Side-chain changes in a nanobody designed against a cyanobacterial plasmid stabilization protein

The target is the plasmid stabilization system protein from Cyanophyceae: MAFRVEISPSALTDAEEAFLYMQKDSSLNAEEWYNGLVNAILSLENLPNRCPLASESEEIGREIRQLIYKRYRILFSVSEEIVQVLRIRHTARDWLSSDEL

The starting nanobody, numbered sequentially along its chain, is: EVQLVESGGGLVQPGGSLRLSCAASGRIFRLLATAWYRQAPGKGRELVAGISRNGNTDYADSVKGRFTISRDNAKNTLYLQMNSLRPEDTAVYYCVADRGGRITIDDTDPDAIDYWGQGTLVTVSS

All structures and effects on binding described here are computed predictions rather than measurements.

The first mutant carries R99H in CDR3. The original arginine forms a backbone-to-backbone hydrogen bond with target I7 and rests against I7, P9 and L12. Predicted binding is reduced. The mutant cannot be placed reliably, but histidine may lack the reach to cover this nonpolar patch.

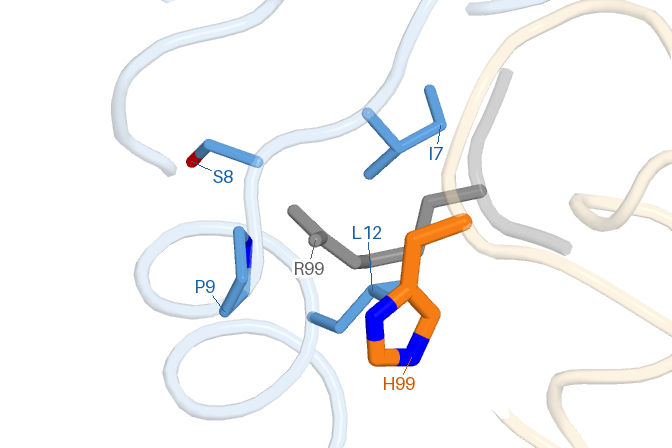
R99H beside target I7, P9 and L12, with the old side chain in gray, the new one in orange and target residues in blue. Dashes in these pictures mark polar contacts in a single prediction; the text follows the consensus of the predictions, so the two can differ.

G100N alters the neighbouring glycine, which only grazes target R4, V5 and E6. Predicted binding is essentially unchanged, and the baseline keeps its glycine. The pose is too uncertain to assign contacts to the asparagine.

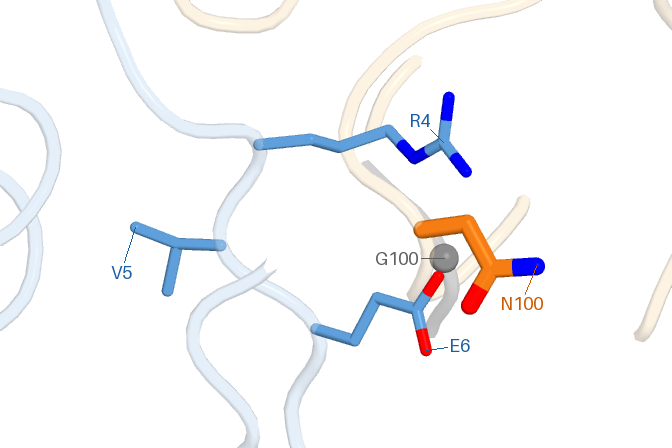
G100N beside target R4, V5 and E6.

R27K, R99K and Y115F are three conservative changes. In CDR1, R27 contacts target F19, forms a salt bridge with E31 and makes a backbone hydrogen bond to Y34. In CDR3, R99 covers the target's I7 patch and Y115 brushes its L12. The modelled interaction gets weaker, with no dependable pose. Lysine preserves both positive charges, so arginine's shape may matter, although the lost tyrosine hydroxyl could also contribute.

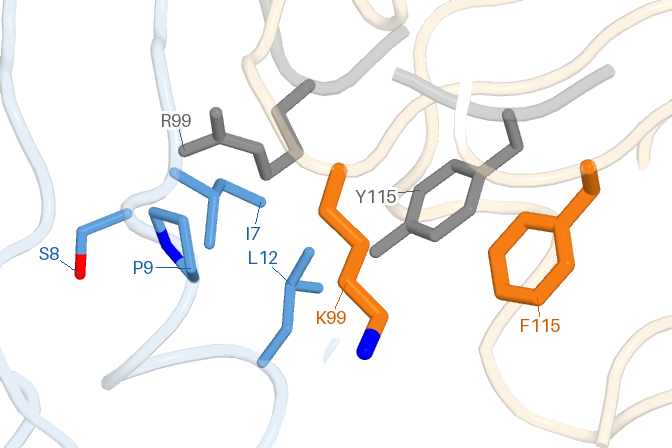
R99K and Y115F with target I7, P9 and L12.

R99E, G100A and R102K all fall in CDR3. The first two positions lie along the target's N-terminal strand, while R102 sits near the like charge of target R4. Together they reduce predicted binding and leave the placement uncertain. A carboxylate at position 99 plausibly suits the nonpolar patch poorly, but its effect is not isolated.

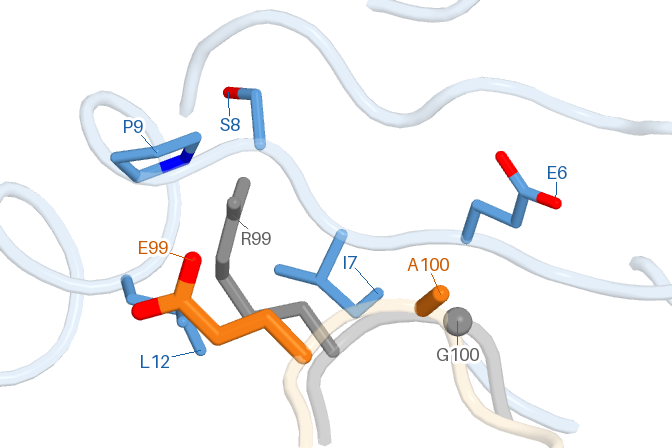
R99E and G100A with target E6, I7, P9 and L12.

The next mutant combines I28R, G101Y and Y115L. I28 in CDR1 lies against target L12, while G101 and Y115 make only glancing contact with target V5 and L12, respectively. Predicted binding is reduced. No reliable pose emerges, though putting a charge beside the target's leucine is one possible cost.

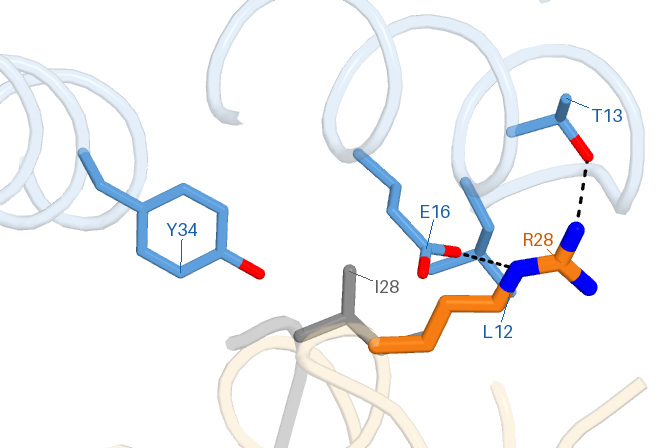
I28R with target L12, T13, E16 and Y34.

R27W and G101Y put aromatic rings in place of the arginine paired with target E31 and the glycine near target V5. The result is a weaker modelled interaction of uncertain geometry. Tryptophan cannot form the salt bridge, but the tyrosine, shared with the previous mutant, may also be responsible.

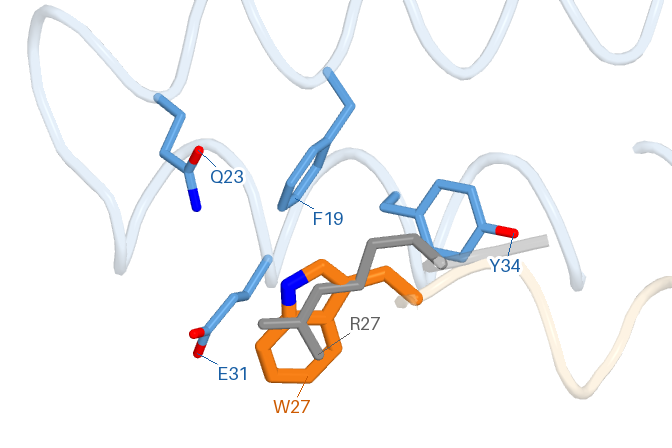
R27W with target F19, Q23, E31 and Y34.

L31T changes a CDR1 leucine that sits against target L12 and V38. This alone reduces predicted binding. Its new contacts are unresolved, but a shorter, more polar threonine probably fills the space between these hydrophobic helix residues less well.

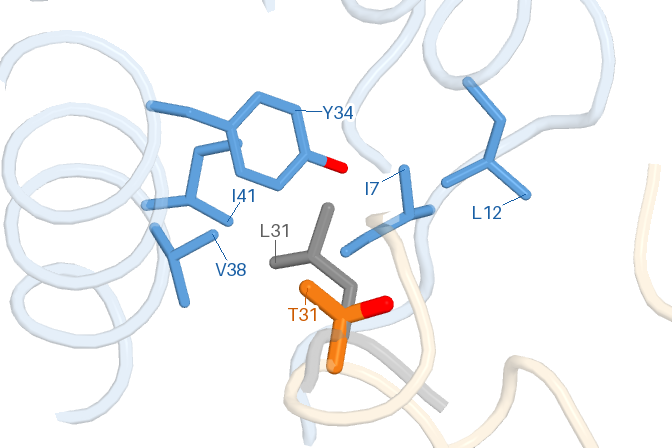
L31T with target I7, L12, Y34, V38 and I41.

In CDR2, N54R replaces an asparagine that hydrogen-bonds to target E45. Predicted binding is improved, and this mutant becomes the baseline. The arginine forms a salt bridge with E45 and leans on target L42, while binder D107 loses its salt bridge to target R4. Arginine seems to suit the site by offering a charged tip to the acid and an aliphatic stem to the leucine.

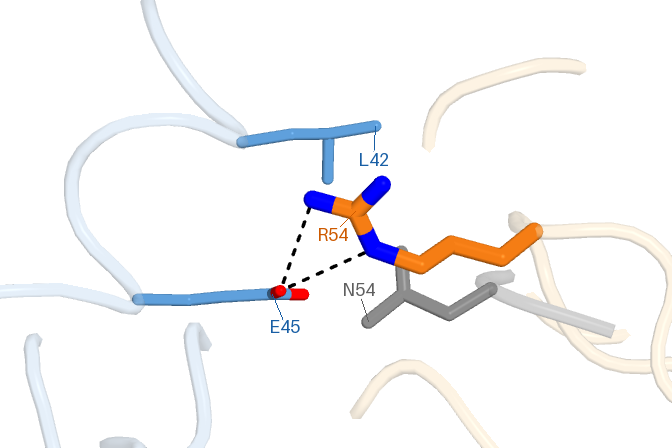
N54R with target L42 and E45.

R54F exchanges that arginine, with its contacts to target L42 and E45, for an uncharged ring. The modelled interaction gets weaker, so R54 stays. The nanobody adopts a different pose in which F54 meets target F19, suggesting that a polar partner for E45 helps to orient it.

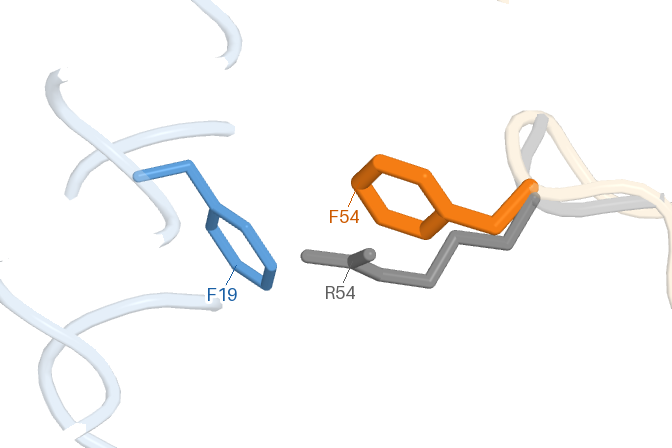
R54F with target F19, the old binder overlaid on the new pose.

L31F is paired with G101S. In the baseline, L31 touches target L12, V38 and I41, and G101 skims target V5. The pair improves predicted binding, and both changes are carried forward. F31 keeps the leucine's partners and also reaches target I7, A15, Y34 and L37, whereas S101 remains peripheral. Nearby, binder R27 trades target E31 for E16 and loses its bond to Y34, while binder R30 takes over E31. Fuller hydrophobic packing is the likely benefit, although the two changes are not separated.

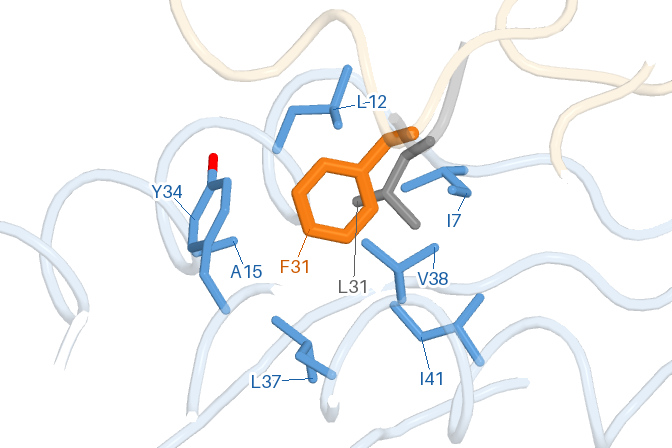
L31F among target I7, L12, A15, Y34, L37, V38 and I41.

R30Q replaces the CDR1 arginine that now pairs with target E31, hydrogen-bonds to N35 and lies against Y34 and V38. Predicted binding is reduced. The glutamine only brushes Y34, N35 and V38, so the loss of the salt bridge, hydrogen bond and close packing probably accounts for the decline.

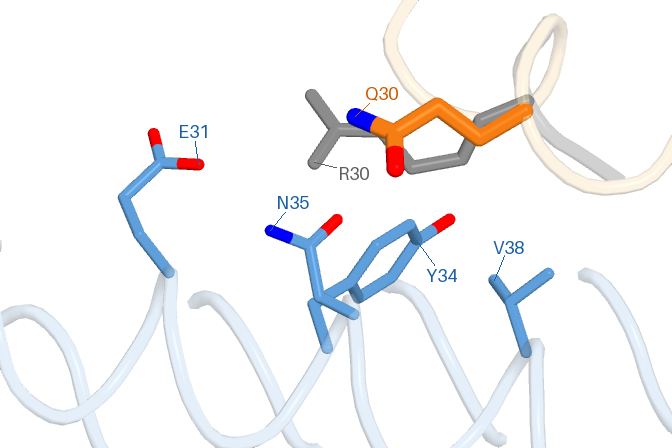
R30Q with target E31, Y34, N35 and V38.

Another mutant combines F29I, R30Q and F31L in CDR1. F29 has no consistent target contact, R30 holds target E31 and N35, and F31 fills the hydrophobic site around target L12 and V38. The modelled interaction gets stronger, and all three changes enter the baseline. Q30 now hydrogen-bonds to target N35 and contacts V38, L31 meets target L12, Y34 and V38, and binder L32 gains contact with target L12. Binder R27 leaves target E16 and recovers its bonds to E31 and Y34. Since R30Q alone was unfavourable, its effect appears to depend on its neighbours, perhaps because R27 can again supply the charge that E31 pairs with.

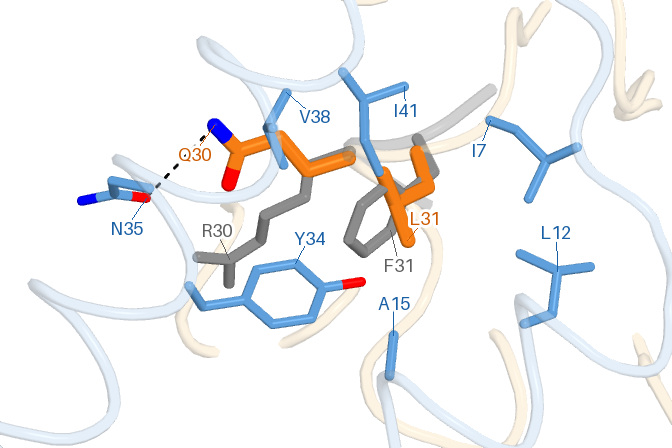
F31L and R30Q with target L12, Y34, N35, V38 and I41.

R27M, R99I and S101M introduce hydrophobic side chains where R27 engages target F19, E31 and Y34, R99 bonds to the backbone of target I7, and S101 grazes target V5. Predicted binding is greatly reduced. The pose shifts, leaving M27 just in reach of target L42, I99 on target Y34 and N35, and M101 on target E16, F19 and L20. Removing both arginines probably costs the polar contacts that keep the loops in register.

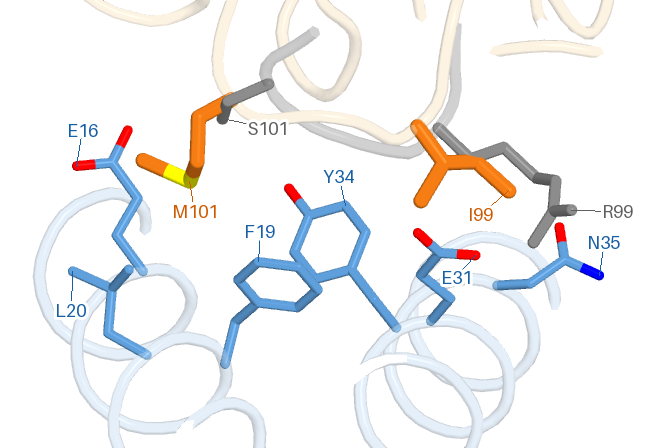
R99I and S101M with target E16, F19, L20, Y34 and N35, the old binder overlaid on the new pose.

R27L, L31W and S101V alter the partner of target E31, the leucine against target L12, Y34 and V38, and the serine near target V5. The modelled interaction becomes much weaker, and no trustworthy pose is found. Leucine cannot keep the salt bridge, and tryptophan may be too large for a site that accepts phenylalanine.

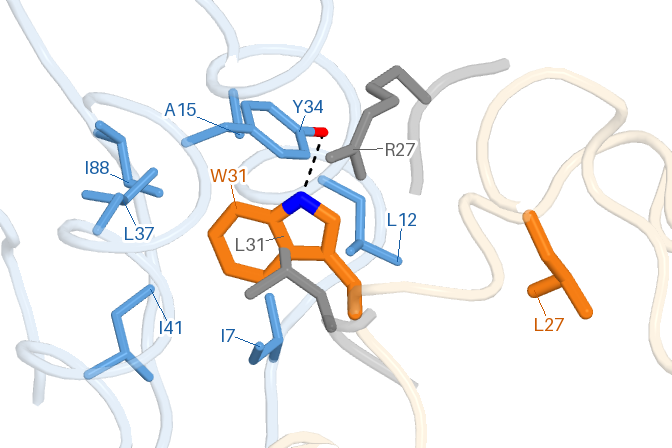
L31W and R27L with target I7, L12, A15, Y34, L37 and I41.

G100R adds a long, positive side chain where glycine lightly touches target V5 and E6. Predicted binding is reduced. Yet R100 now rests against E6 and binder R53 gains packing with target V5, so the contacts do not explain the result.

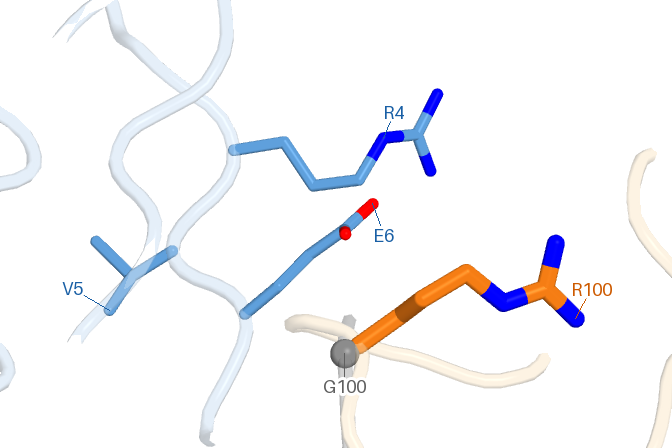
G100R with target R4, V5 and E6.

R27F and L31V alter the CDR1 contacts around target Y34, and R53F accompanies them in CDR2, where R53 hydrogen-bonds to the backbone of target V5 and contacts L42. A large reduction in predicted binding follows, without a reliable pose. Phenylalanine cannot reproduce the polar side-chain bonds of either arginine, and valine has less reach than leucine, so any of the three could contribute.

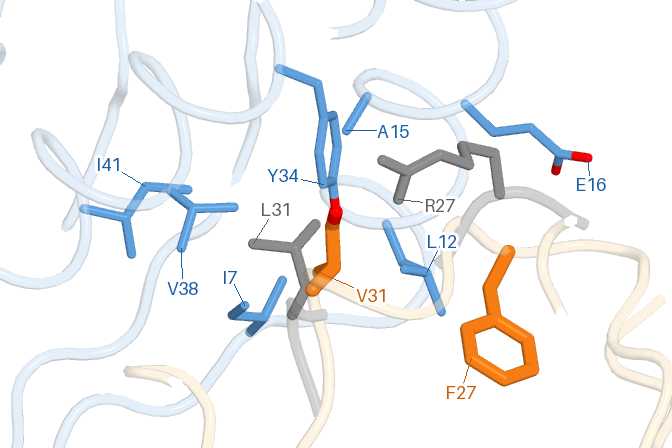
L31V and R27F with target L12, E16, Y34, V38 and I41.

Q30N and R54D shorten the glutamine bonded to target N35 and replace the arginine that pairs with target E45 and hydrogen-bonds to the L42 backbone. The modelled interaction gets far weaker. N30 makes only marginal contacts, and D54 still touches L42 but brings a negative charge close to E45. Binder I28 also loses target L12, while binder L31 gains target I7. Charge repulsion is a likely cause, possibly compounded by the lost hydrogen bonds.

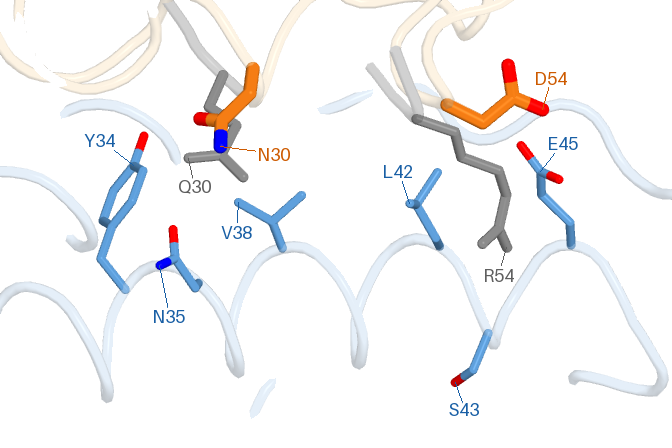
Q30N and R54D with target Y34, N35, V38, L42 and E45.

L31I, R54N and R99Q span all three loops, at residues contacting the target around V38, E45 and I7, respectively. Predicted binding is sharply reduced. I31 retains the leucine's partners and adds target I7, but N54 keeps only its packing with target L42. Q99 preserves the backbone pairing and contact with target I7 while losing P9, L12 and the additional hydrogen bond. The contacts therefore point more towards positions 54 and 99 than towards 31.

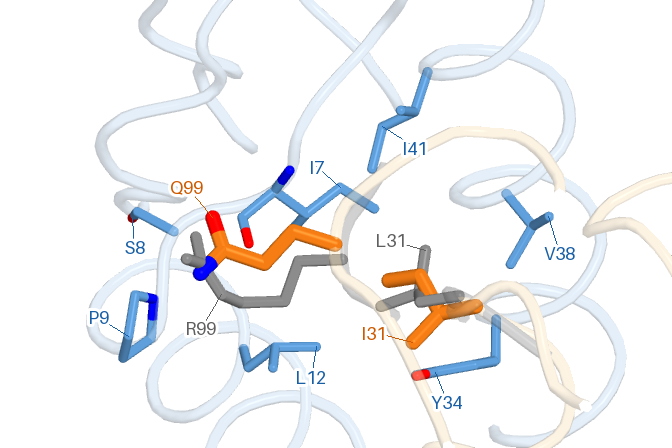
R99Q and L31I with target I7, P9, L12, Y34 and V38.

L31M and R54I replace the leucine against target L12, Y34 and V38 and the arginine at target L42 and E45. The modelled interaction is much weaker, and the placement is uncertain. Isoleucine's inability to pair with E45 would fit the other results at position 54, though a cost from methionine cannot be excluded.

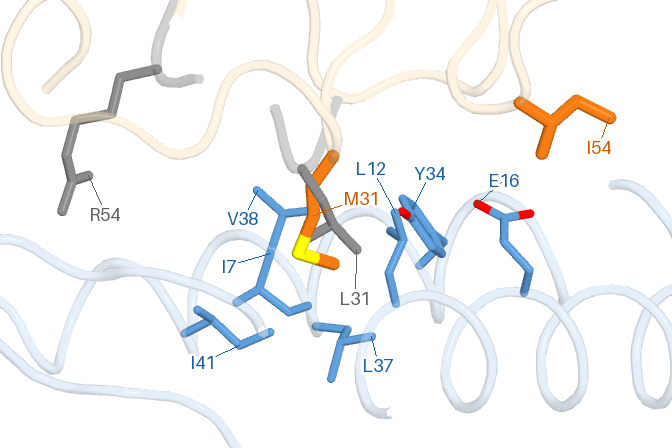
L31M and R54I with target I7, L12, Y34, V38 and I41.

The best design overall is the baseline established by F29I, R30Q and F31L. It differs from the start by F29I, R30Q, N54R and G101S, with position 31 restored to leucine. Its predicted binding is greatly improved over the start, and its interface is modelled with moderate confidence.

Its sequence is: EVQLVESGGGLVQPGGSLRLSCAASGRIIQLLATAWYRQAPGKGRELVAGISRRGNTDYADSVKGRFTISRDNAKNTLYLQMNSLRPEDTAVYYCVADRGSRITIDDTDPDAIDYWGQGTLVTVSS

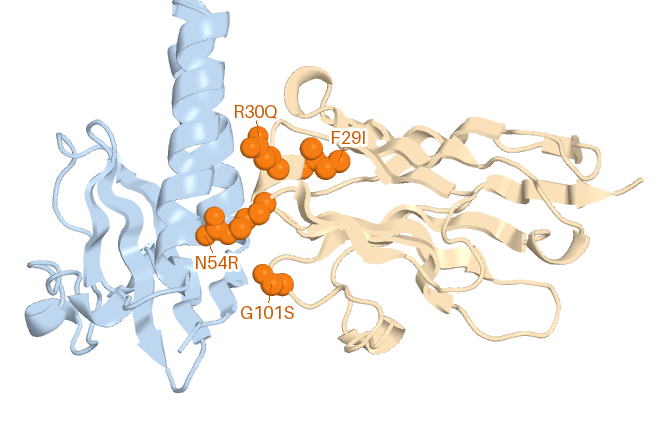
The final complex, with the target in pale blue, the binder in pale orange and side chains that differ from the start as orange spheres.

Against this target, the predictions favour a hydrophobic centre bordered by arginines. Binder I28, L31 and L32 gather on target L12, with L31 extending to Y34 and V38. Position 31 accommodates leucine or phenylalanine, while position 30 favours a hydrogen-bond partner for target N35, either arginine or glutamine depending on its neighbours. Around this centre, binder R27 pairs with target E31, R53 bonds to the backbone of target V5, R54 joins target L42 and E45, and R99 lies along target I7, P9 and L12. Single changes support the arginines at 54 and 99, whereas the evidence for 27 and 53 comes only from combined changes. The predictions argue against replacing these arginines with shorter or hydrophobic residues, placing an acid beside target E45, or putting a small polar residue at binder position 31 or an arginine at 100.